User: How does this nanobody sit on its target, a four helix bundle protein from the Microgenomates group?

Target: MIKNIDLVLDISVNLARVSDWVLSKSQHKQQRMDQFLKETEGFLLNLSTRTVPSRFQPTLRHFQKEFQQLLDEKNETNKNDWAEKALTWANILQHRAKFA

Starting nanobody: QVKLQESGGGLVQPGGSLRLSCASSVPISSFFYMGWYRQAPGKQRELVAGIFRSGRTFYADSVKGRFTISRDDAKNTVFLQMNSLTTEDTAVYYCNAETARNLRFDEYWGQGTQVTVSS

Folding the sequences together gives this model.
């Protein structure tokens, strides 16, 4: 079994990094942000197709919905608000990984 | 202290190949992410390729299909195989790596290696 907590931790790291980079004017940080978001989508697919503990399933379903909204809003919402949402989820997932 | 050292750059003719190496002073399994970037004179640094700890890779559109990033954990080294080079690939290539610990991030860059594609 791939360690599902490692996937959750990777997602939390990805979210924290993109939260930092969304405000950057650096071309390579914007390119990196796009790739980290794609990697997060891939991690979520793996979590959806693999066994996760029942107590984590509500969190995963909630995050999947919120992450899709975050992607949809990326170019349409205030970047500070977007960054705050991404960082908030990074912290939620980091905490839940410790108790899963 | 983490140190990254690039090597393998040089002068090559259009259509040629080069293999870049990035040696790390620490186990590369400790990095969440490693990547190759490049910077031509007068331009911003740009992403070339990346590899996550998971093994998932990604590439800039301009190099997709021509470049391959790979890692060798036993050698603490990340590679960039560059095929079908054109003059537009001329740049200084930089290795980059990041660590993450409790959402605290440290970013490391090598000093760069010059790649010149010229007739």
């Amino acid at each position: 079994m791939i360690k599902n907590i490692d996937l959750v931790l990777d997602i939390s790291v990805n979210l924290a990094r993109v939260s930092d980079w969304v405000l950057s004017k650096s071309q390579h940080k914007q390119q990196r942000m796009d790739q980290f978001l794609k990697e997060t989508e891939g991690f979520l697919l793996n979590l959806s197709t693999r066994t996760v503990p029942s107590r984590f399933q509500p969190t995963l379903r909630h995050f999947q919905k919120e992450f899709q909204q975050l992607l949809d809003e990326k170019n349409e919402t205030n970047k500070n608000d977007w960054a705050e949402k991404a960082l908030t989820w990074a912290n939620i997932l980091q905490h839940r990984a410790k108790f899963a | 202290q983490v140190k990254l050292q690039e090597s393998g750059g040089g002068l090559v003719q259009p259509g040629g190949s080069l293999r870049l190496s990035c040696a790390s002073s620490v186990p590369i399994s400790s990095f969440f992410y490693m990547g190759w970037y490049r910077q031509a004179p007068g331009k911003q640094r740009e992403l070339v390729a990346g590899i996550f700890r998971s093994g998932r890779t990604f590439y800039a559109d301009s190099v997709k299909g021509r470049f391959t990033i790979s890692r060798d954990d036993a050698k603490n080294t990340v590679f960039l195989q560059m095929n079908s080079l054109t003059t537009e690939d001329t740049a200084v290539y930089y290795c980059n790596a990041e660590t993450a610990r409790n959402l605290r991030f440290d970013e490391y860059w090598g000093q760069g290696t010059q790649v010149t594609v010229s007739s």

Model: It uses its loops and framework together. The binder's Phe32, Tyr33 and Phe52 gather around target Phe36, while its CDR3 covers target Val13 and pairs with Arg17 and Arg32. Its framework lies against target Gln27, His28 and Gln31. Numbering is sequential along each chain, not by an antibody scheme.

All structures and effects here come from computation, not experiment. Each mutant is built from and compared with the reference, the best design so far.

User: What does F32Y do in CDR1?

Model: The predicted effect is strongly negative. Tyrosine rests against target Val13 and Phe36 just as phenylalanine does, so the contacts don't explain the drop.

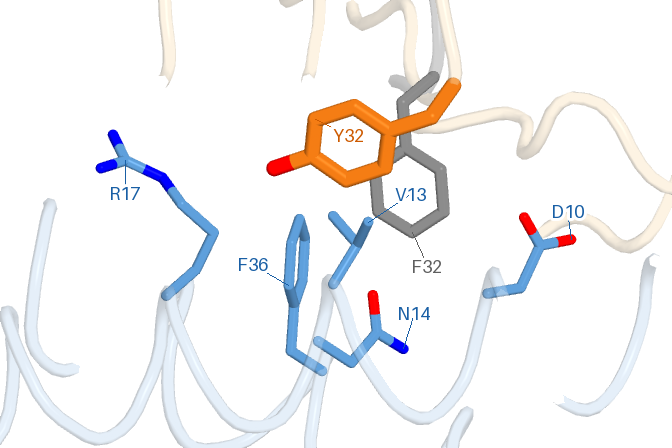
F32Y near target Val13 and Phe36, with the old side chain gray, the new one orange and target residues blue. Throughout, dashed lines are the polar contacts of just the one model drawn; the text follows the consensus of the predictions, so the two can differ.

User: And F52K in CDR2?

Model: It ranks far worse. Lysine keeps Phe52's contacts with target Phe36 and Glu39, adding a hydrogen bond to Asn14 and a salt bridge to Glu39, but binder Arg56 loses its own bridge to that glutamate. A flexible, charged chain is probably a poor substitute for a ring beside Phe36.

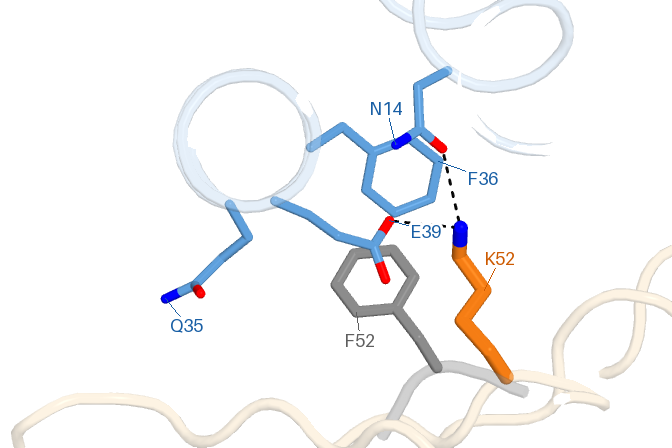
F52K with target Asn14, Phe36 and Glu39.

User: What about F32W with F52L?

Model: Predicted binding is greatly reduced. Both original rings touch target Phe36, and the mutant cannot be placed reliably, so neither replacement can be singled out.

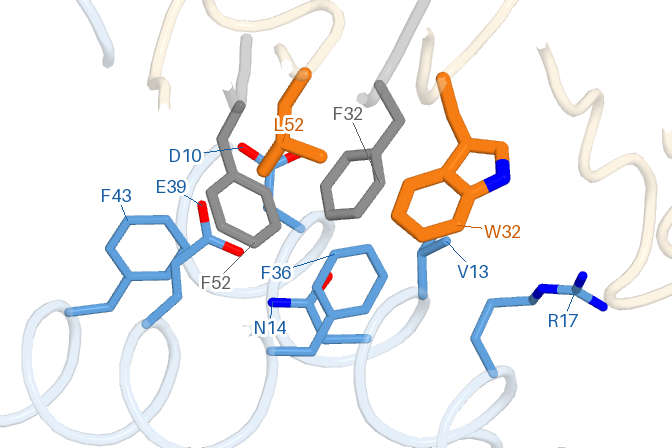
F32W and F52L with target Val13, Phe36 and Glu39.

User: How does Y33W with F58Q fare?

Model: This pair ranks far worse. In the reference, Tyr33 meets target Phe36 and Phe58 lies along Gln35. Enlarging one ring and removing the other leaves the binder's position uncertain.

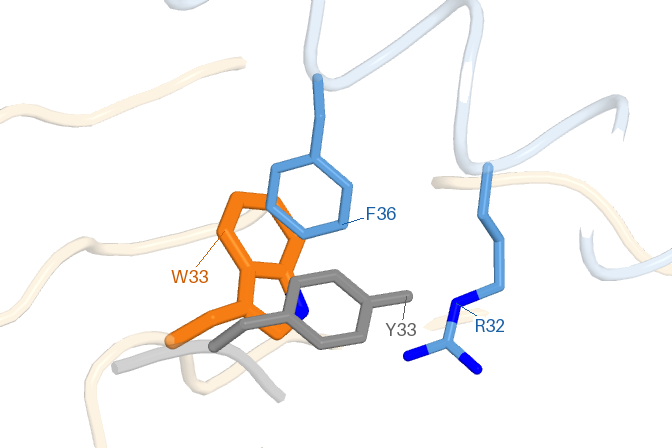
Y33W beside target Arg32 and Phe36.

User: What happens with R56Y?

Model: The predicted effect is negative, by a wide margin. Arg56 forms a salt bridge with target Glu39, whereas tyrosine only leans against it. A bulky ring that makes no polar bond may suit this charged spot poorly.

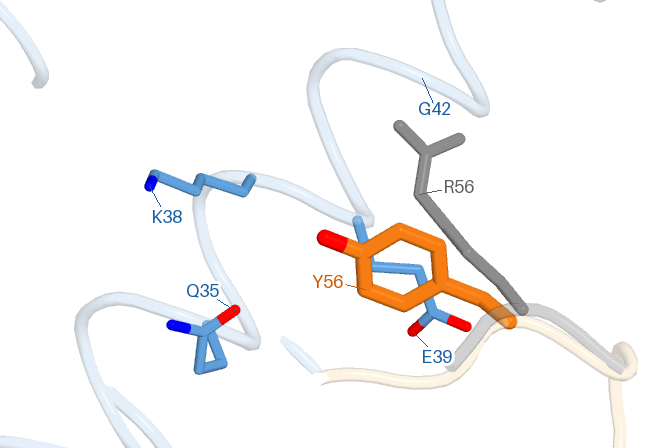
R56Y near target Gln35, Lys38 and Glu39.

User: And F32M?

Model: Predicted binding is essentially unchanged. Methionine trades target Val13 and Phe36 for Asp10, Arg17 and Phe43. CDR3 also lets go of Val13, while binder Arg56 and Asn96 gain hydrogen bonds to target Gln35 and Arg32. These changes seem to cancel, and the starting design stays the reference.

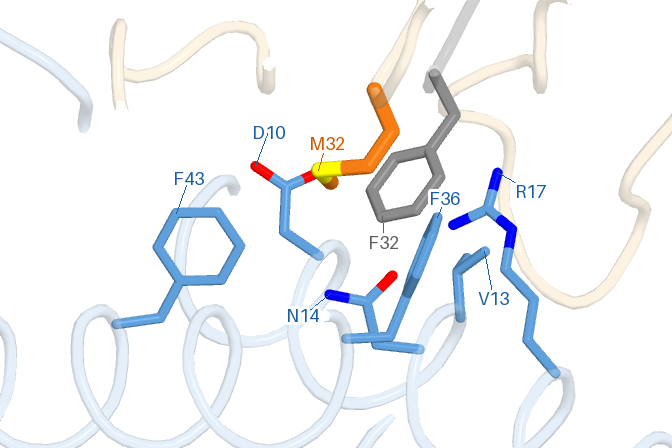
F32M among target Asp10, Val13, Arg17, Phe36 and Phe43.

User: What about F32Y together with N96Q?

Model: This mutant ranks better and becomes the reference. Tyr32 leaves target Val13, keeps Phe36, reaches Phe43 and hydrogen-bonds to Asn14. Since F32Y alone does badly, N96Q makes the difference in this background. Yet glutamine, like asparagine, only grazes target Arg32, so its help may be indirect, perhaps through how the loops settle.

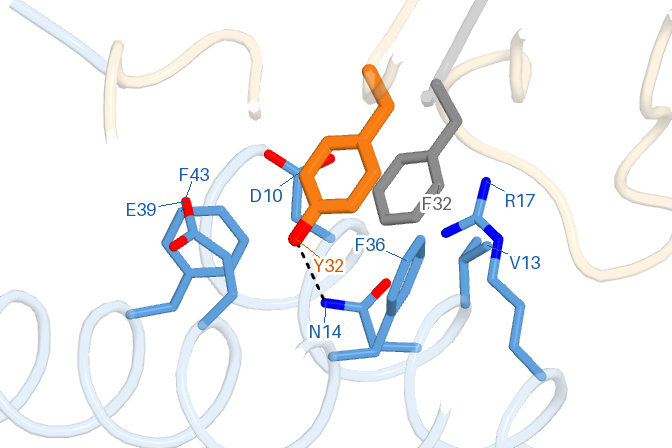
F32Y with target Asn14, Phe36 and Phe43.

User: What does E98Y do in CDR3?

Model: It sharply reduces predicted binding. Glu98 pairs with target Arg17 and Arg32 and touches Trp21. With tyrosine, no dependable arrangement emerges, plausibly because those arginines lose their shared acidic partner.

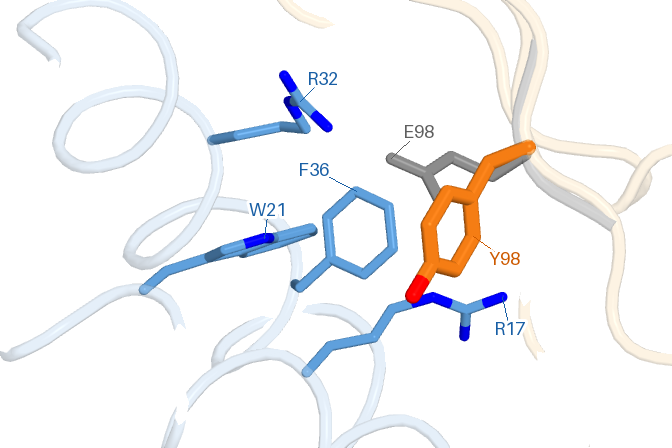
E98Y laid onto the earlier design's pose, near target Arg17, Trp21 and Arg32.

User: How about F52N with F58Y?

Model: The mutant ranks far worse. Tyr58 preserves the contact with target Gln35, but Asn52 offers only a hydrogen bond to Glu39 where phenylalanine spans Gln35, Phe36 and Glu39. Binder Arg56's salt bridge and some framework contacts also go. The missing ring is the likelier cause, though it isn't tested alone here.

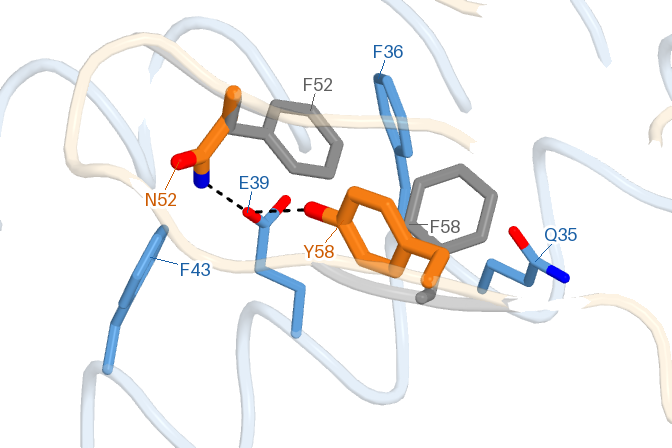
F52N and F58Y near target Gln35, Phe36 and Glu39, with the old binder laid onto the new pose.

User: And Y32M with L103S?

Model: The predicted effect is negative. Methionine touches target Asp10 and Val13, giving up tyrosine's hydrogen bond to Asn14 and its aromatic neighbours. Ser103 retains target Gln94 but loses leucine's contact with Val13. The binder shifts, and its Tyr33 leaves target Phe36. Either replacement could be responsible.

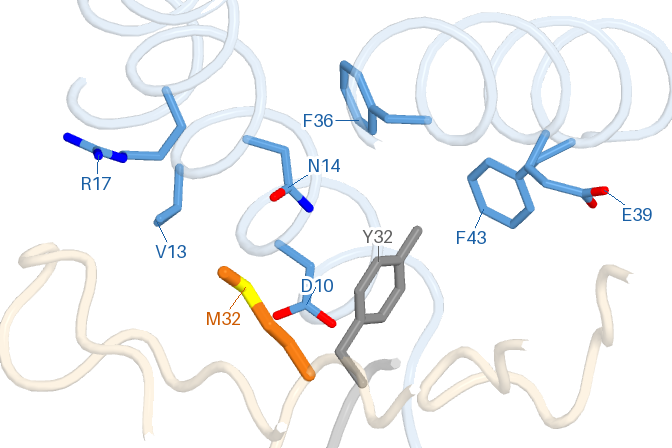
Y32M with target Asp10, Val13, Asn14 and Phe36.

User: What comes of R56D with F58Q?

Model: Predicted binding falls steeply. Arg56 bonds to target Gln35 and Glu39, and Phe58 rests on Gln35, but the mutant has no trustworthy placement. Aspartate could repel Glu39, although F58Q also appears in an earlier poor mutant.

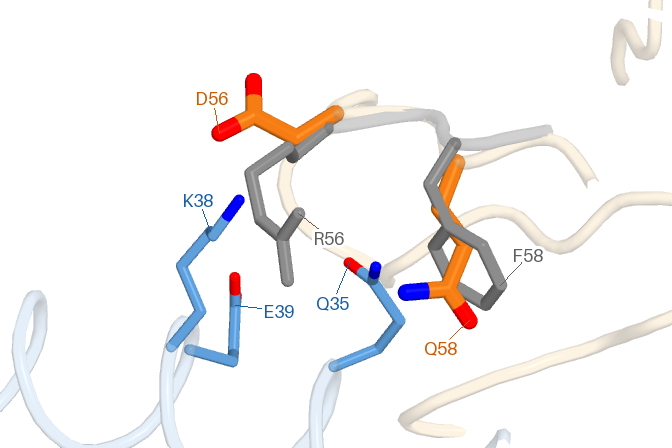
R56D and F58Q laid onto the earlier design's pose, near target Gln35, Lys38 and Glu39.

User: What about N102Y with E107G?

Model: Together they rank far worse. Asn102 has no lasting partner here, and tyrosine merely brushes target Gln94. Glycine removes Glu107's salt bridge to target Arg32, and binder Gln44 detaches from target Gln27. The lost charge pair is a plausible culprit.

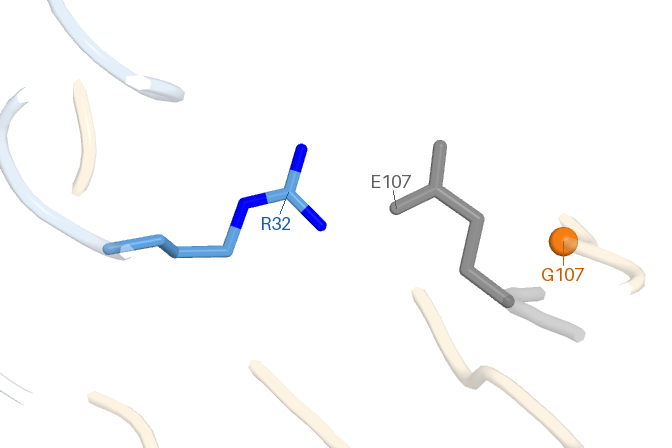
E107G opposite target Arg32.

User: And F52Y with Q96N?

Model: The predicted effect is heavily negative, and the binder's placement becomes unclear. Phe52 covers target Gln35, Phe36 and Glu39, where a hydroxyl may fit badly. However, Q96N also restores the poorly ranked pairing of binder Tyr32 with Asn96, which could suffice.

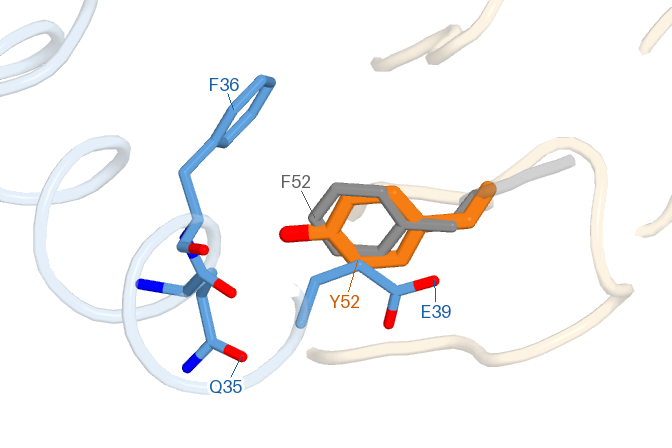
F52Y laid onto the earlier design's pose, near target Gln35, Phe36 and Glu39.

User: What does R56S do?

Model: Predicted binding is improved, making this the new reference. Arginine bonds to target Gln35 and Glu39 but also sits near the like charge of Lys38. Serine simply hydrogen-bonds to Glu39, while binder Asn102 and Leu103 gain contacts with target Lys98 and Ser12. The salt bridge is therefore dispensable. Relieving repulsion may help, but tyrosine also removes the charge, so small size and the hydrogen bond probably matter too.

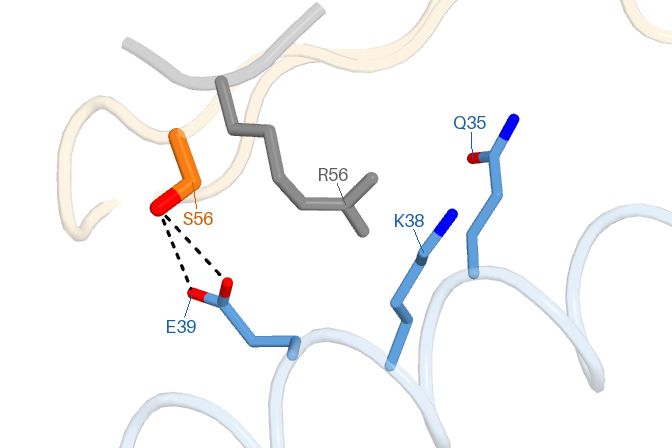
R56S with target Gln35, Lys38 and Glu39.

User: How does E98L with F105Y fare?

Model: It ranks far worse. Leucine touches target Trp21 and Phe36 but cannot replace glutamate's salt bridges to Arg17 and Arg32. Tyr105 keeps target Arg17 and hydrogen-bonds to Asp20 and Trp21, abandoning phenylalanine's Val13 and Ala16. The new polar bonds apparently don't repay the combined losses.

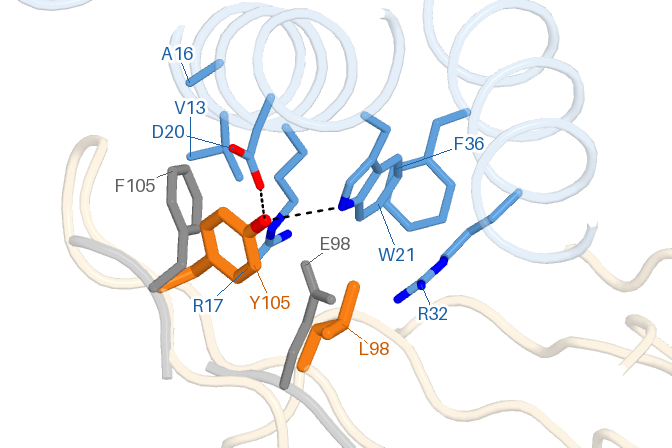
E98L and F105Y with target Val13, Arg17, Asp20, Trp21 and Arg32.

User: And F52L with R53Y?

Model: Predicted binding is much reduced, with no well-defined complex. The pair removes the ring against target Phe36 and Glu39 along with the charge that pairs with Asp10, and their effects can't be separated.

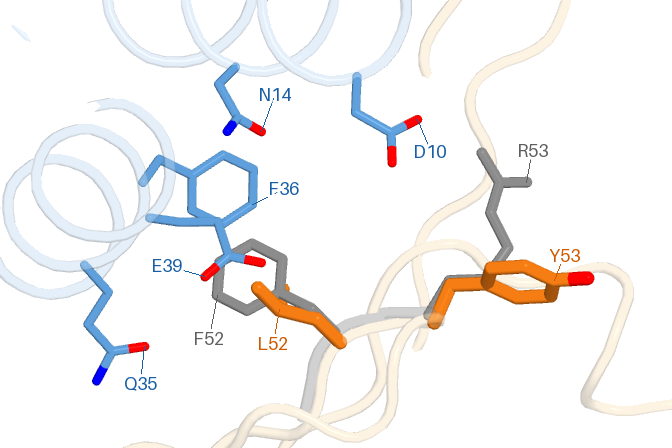
F52L and R53Y laid onto the earlier design's pose, near target Asp10, Phe36 and Glu39.

User: What about N102G?

Model: The predicted effect is positive, and the replacement is carried forward. Glycine gives up asparagine's hydrogen bond to target Lys98 and only skims Val13 and Gln94, while binder Leu103 loses target Val13. The contacts don't account for the gain; glycine may let CDR3 bend more comfortably.

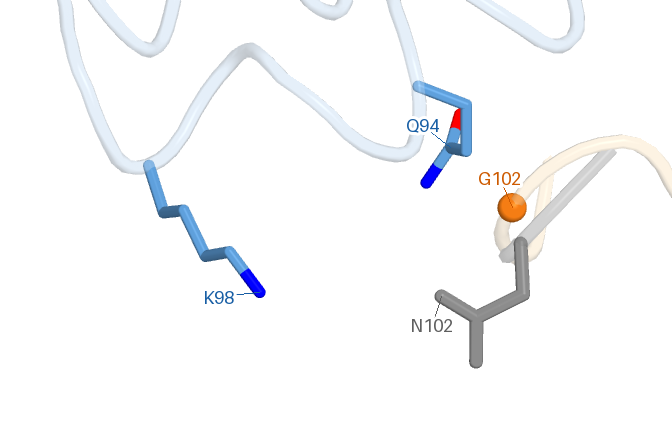
N102G near target Gln94 and Lys98.

User: And Y32S with S54G?

Model: This ranks far worse. Tyr32 now nestles among target Asp10, Val13, Asn14 and Phe36, hydrogen-bonding to Asn14 and the Asp10 backbone, whereas serine only bonds to Arg17. Glycine loses Ser54's hydrogen bond to target Glu39 and its contact with Phe43. Shrinking both likely leaves this surface underfilled.

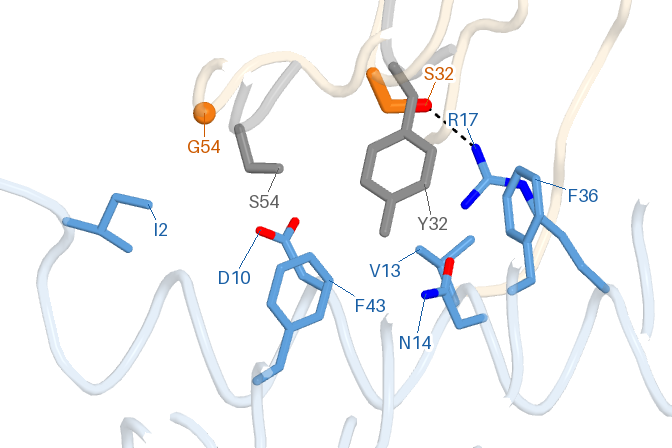
Y32S and S54G with target Asp10, Asn14, Arg17, Phe36 and Phe43.

User: Which design is best overall, and what does this target want?

Model: The best carries F32Y, R56S, N96Q and N102G. It ranks far better than the start, and its interface is predicted with confidence.

Final nanobody: QVKLQESGGGLVQPGGSLRLSCASSVPISSFYYMGWYRQAPGKQRELVAGIFRSGSTFYADSVKGRFTISRDDAKNTVFLQMNSLTTEDTAVYYCQAETARGLRFDEYWGQGTQVTVSS

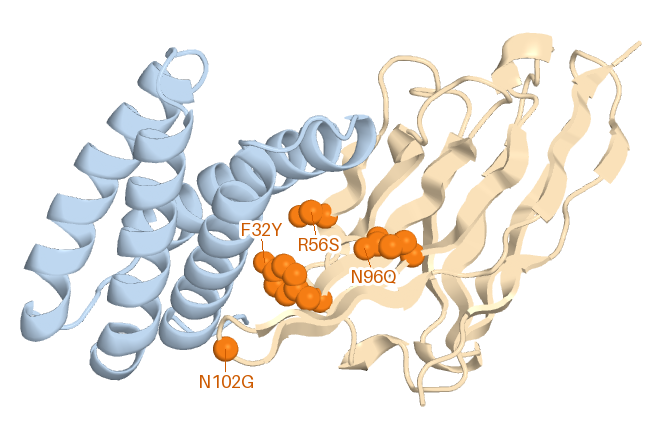
The final complex, with the target pale blue, the binder pale orange and side chains that differ from the start as orange spheres.

The predictions favor aromatic binder residues around target Phe36: Phe52, Tyr33 and Tyr32, the last only in company with Gln96. They favor acidic Glu98 facing target Arg17 and Arg32, with Glu107 also pairing with Arg32. Small hydroxyl side chains at binder positions 54 and 56 suit target Glu39, and glycine is preferred at 102.

The best design also keeps Arg53 against target Asp10, Phe58 along Gln35, and nonpolar Leu103 and Phe105 near Ala90 and Val13 respectively, though these positions change only in paired replacements. Its framework contacts around target His28 and Gln31 are retained but never varied.

The predictions argue against replacing the binder's Phe52, neutralizing its CDR3 glutamates or putting a bulky ring at 56. They also caution against trading nonpolar contact for extra polar bonds, which repeatedly accompanies a worse ranking here.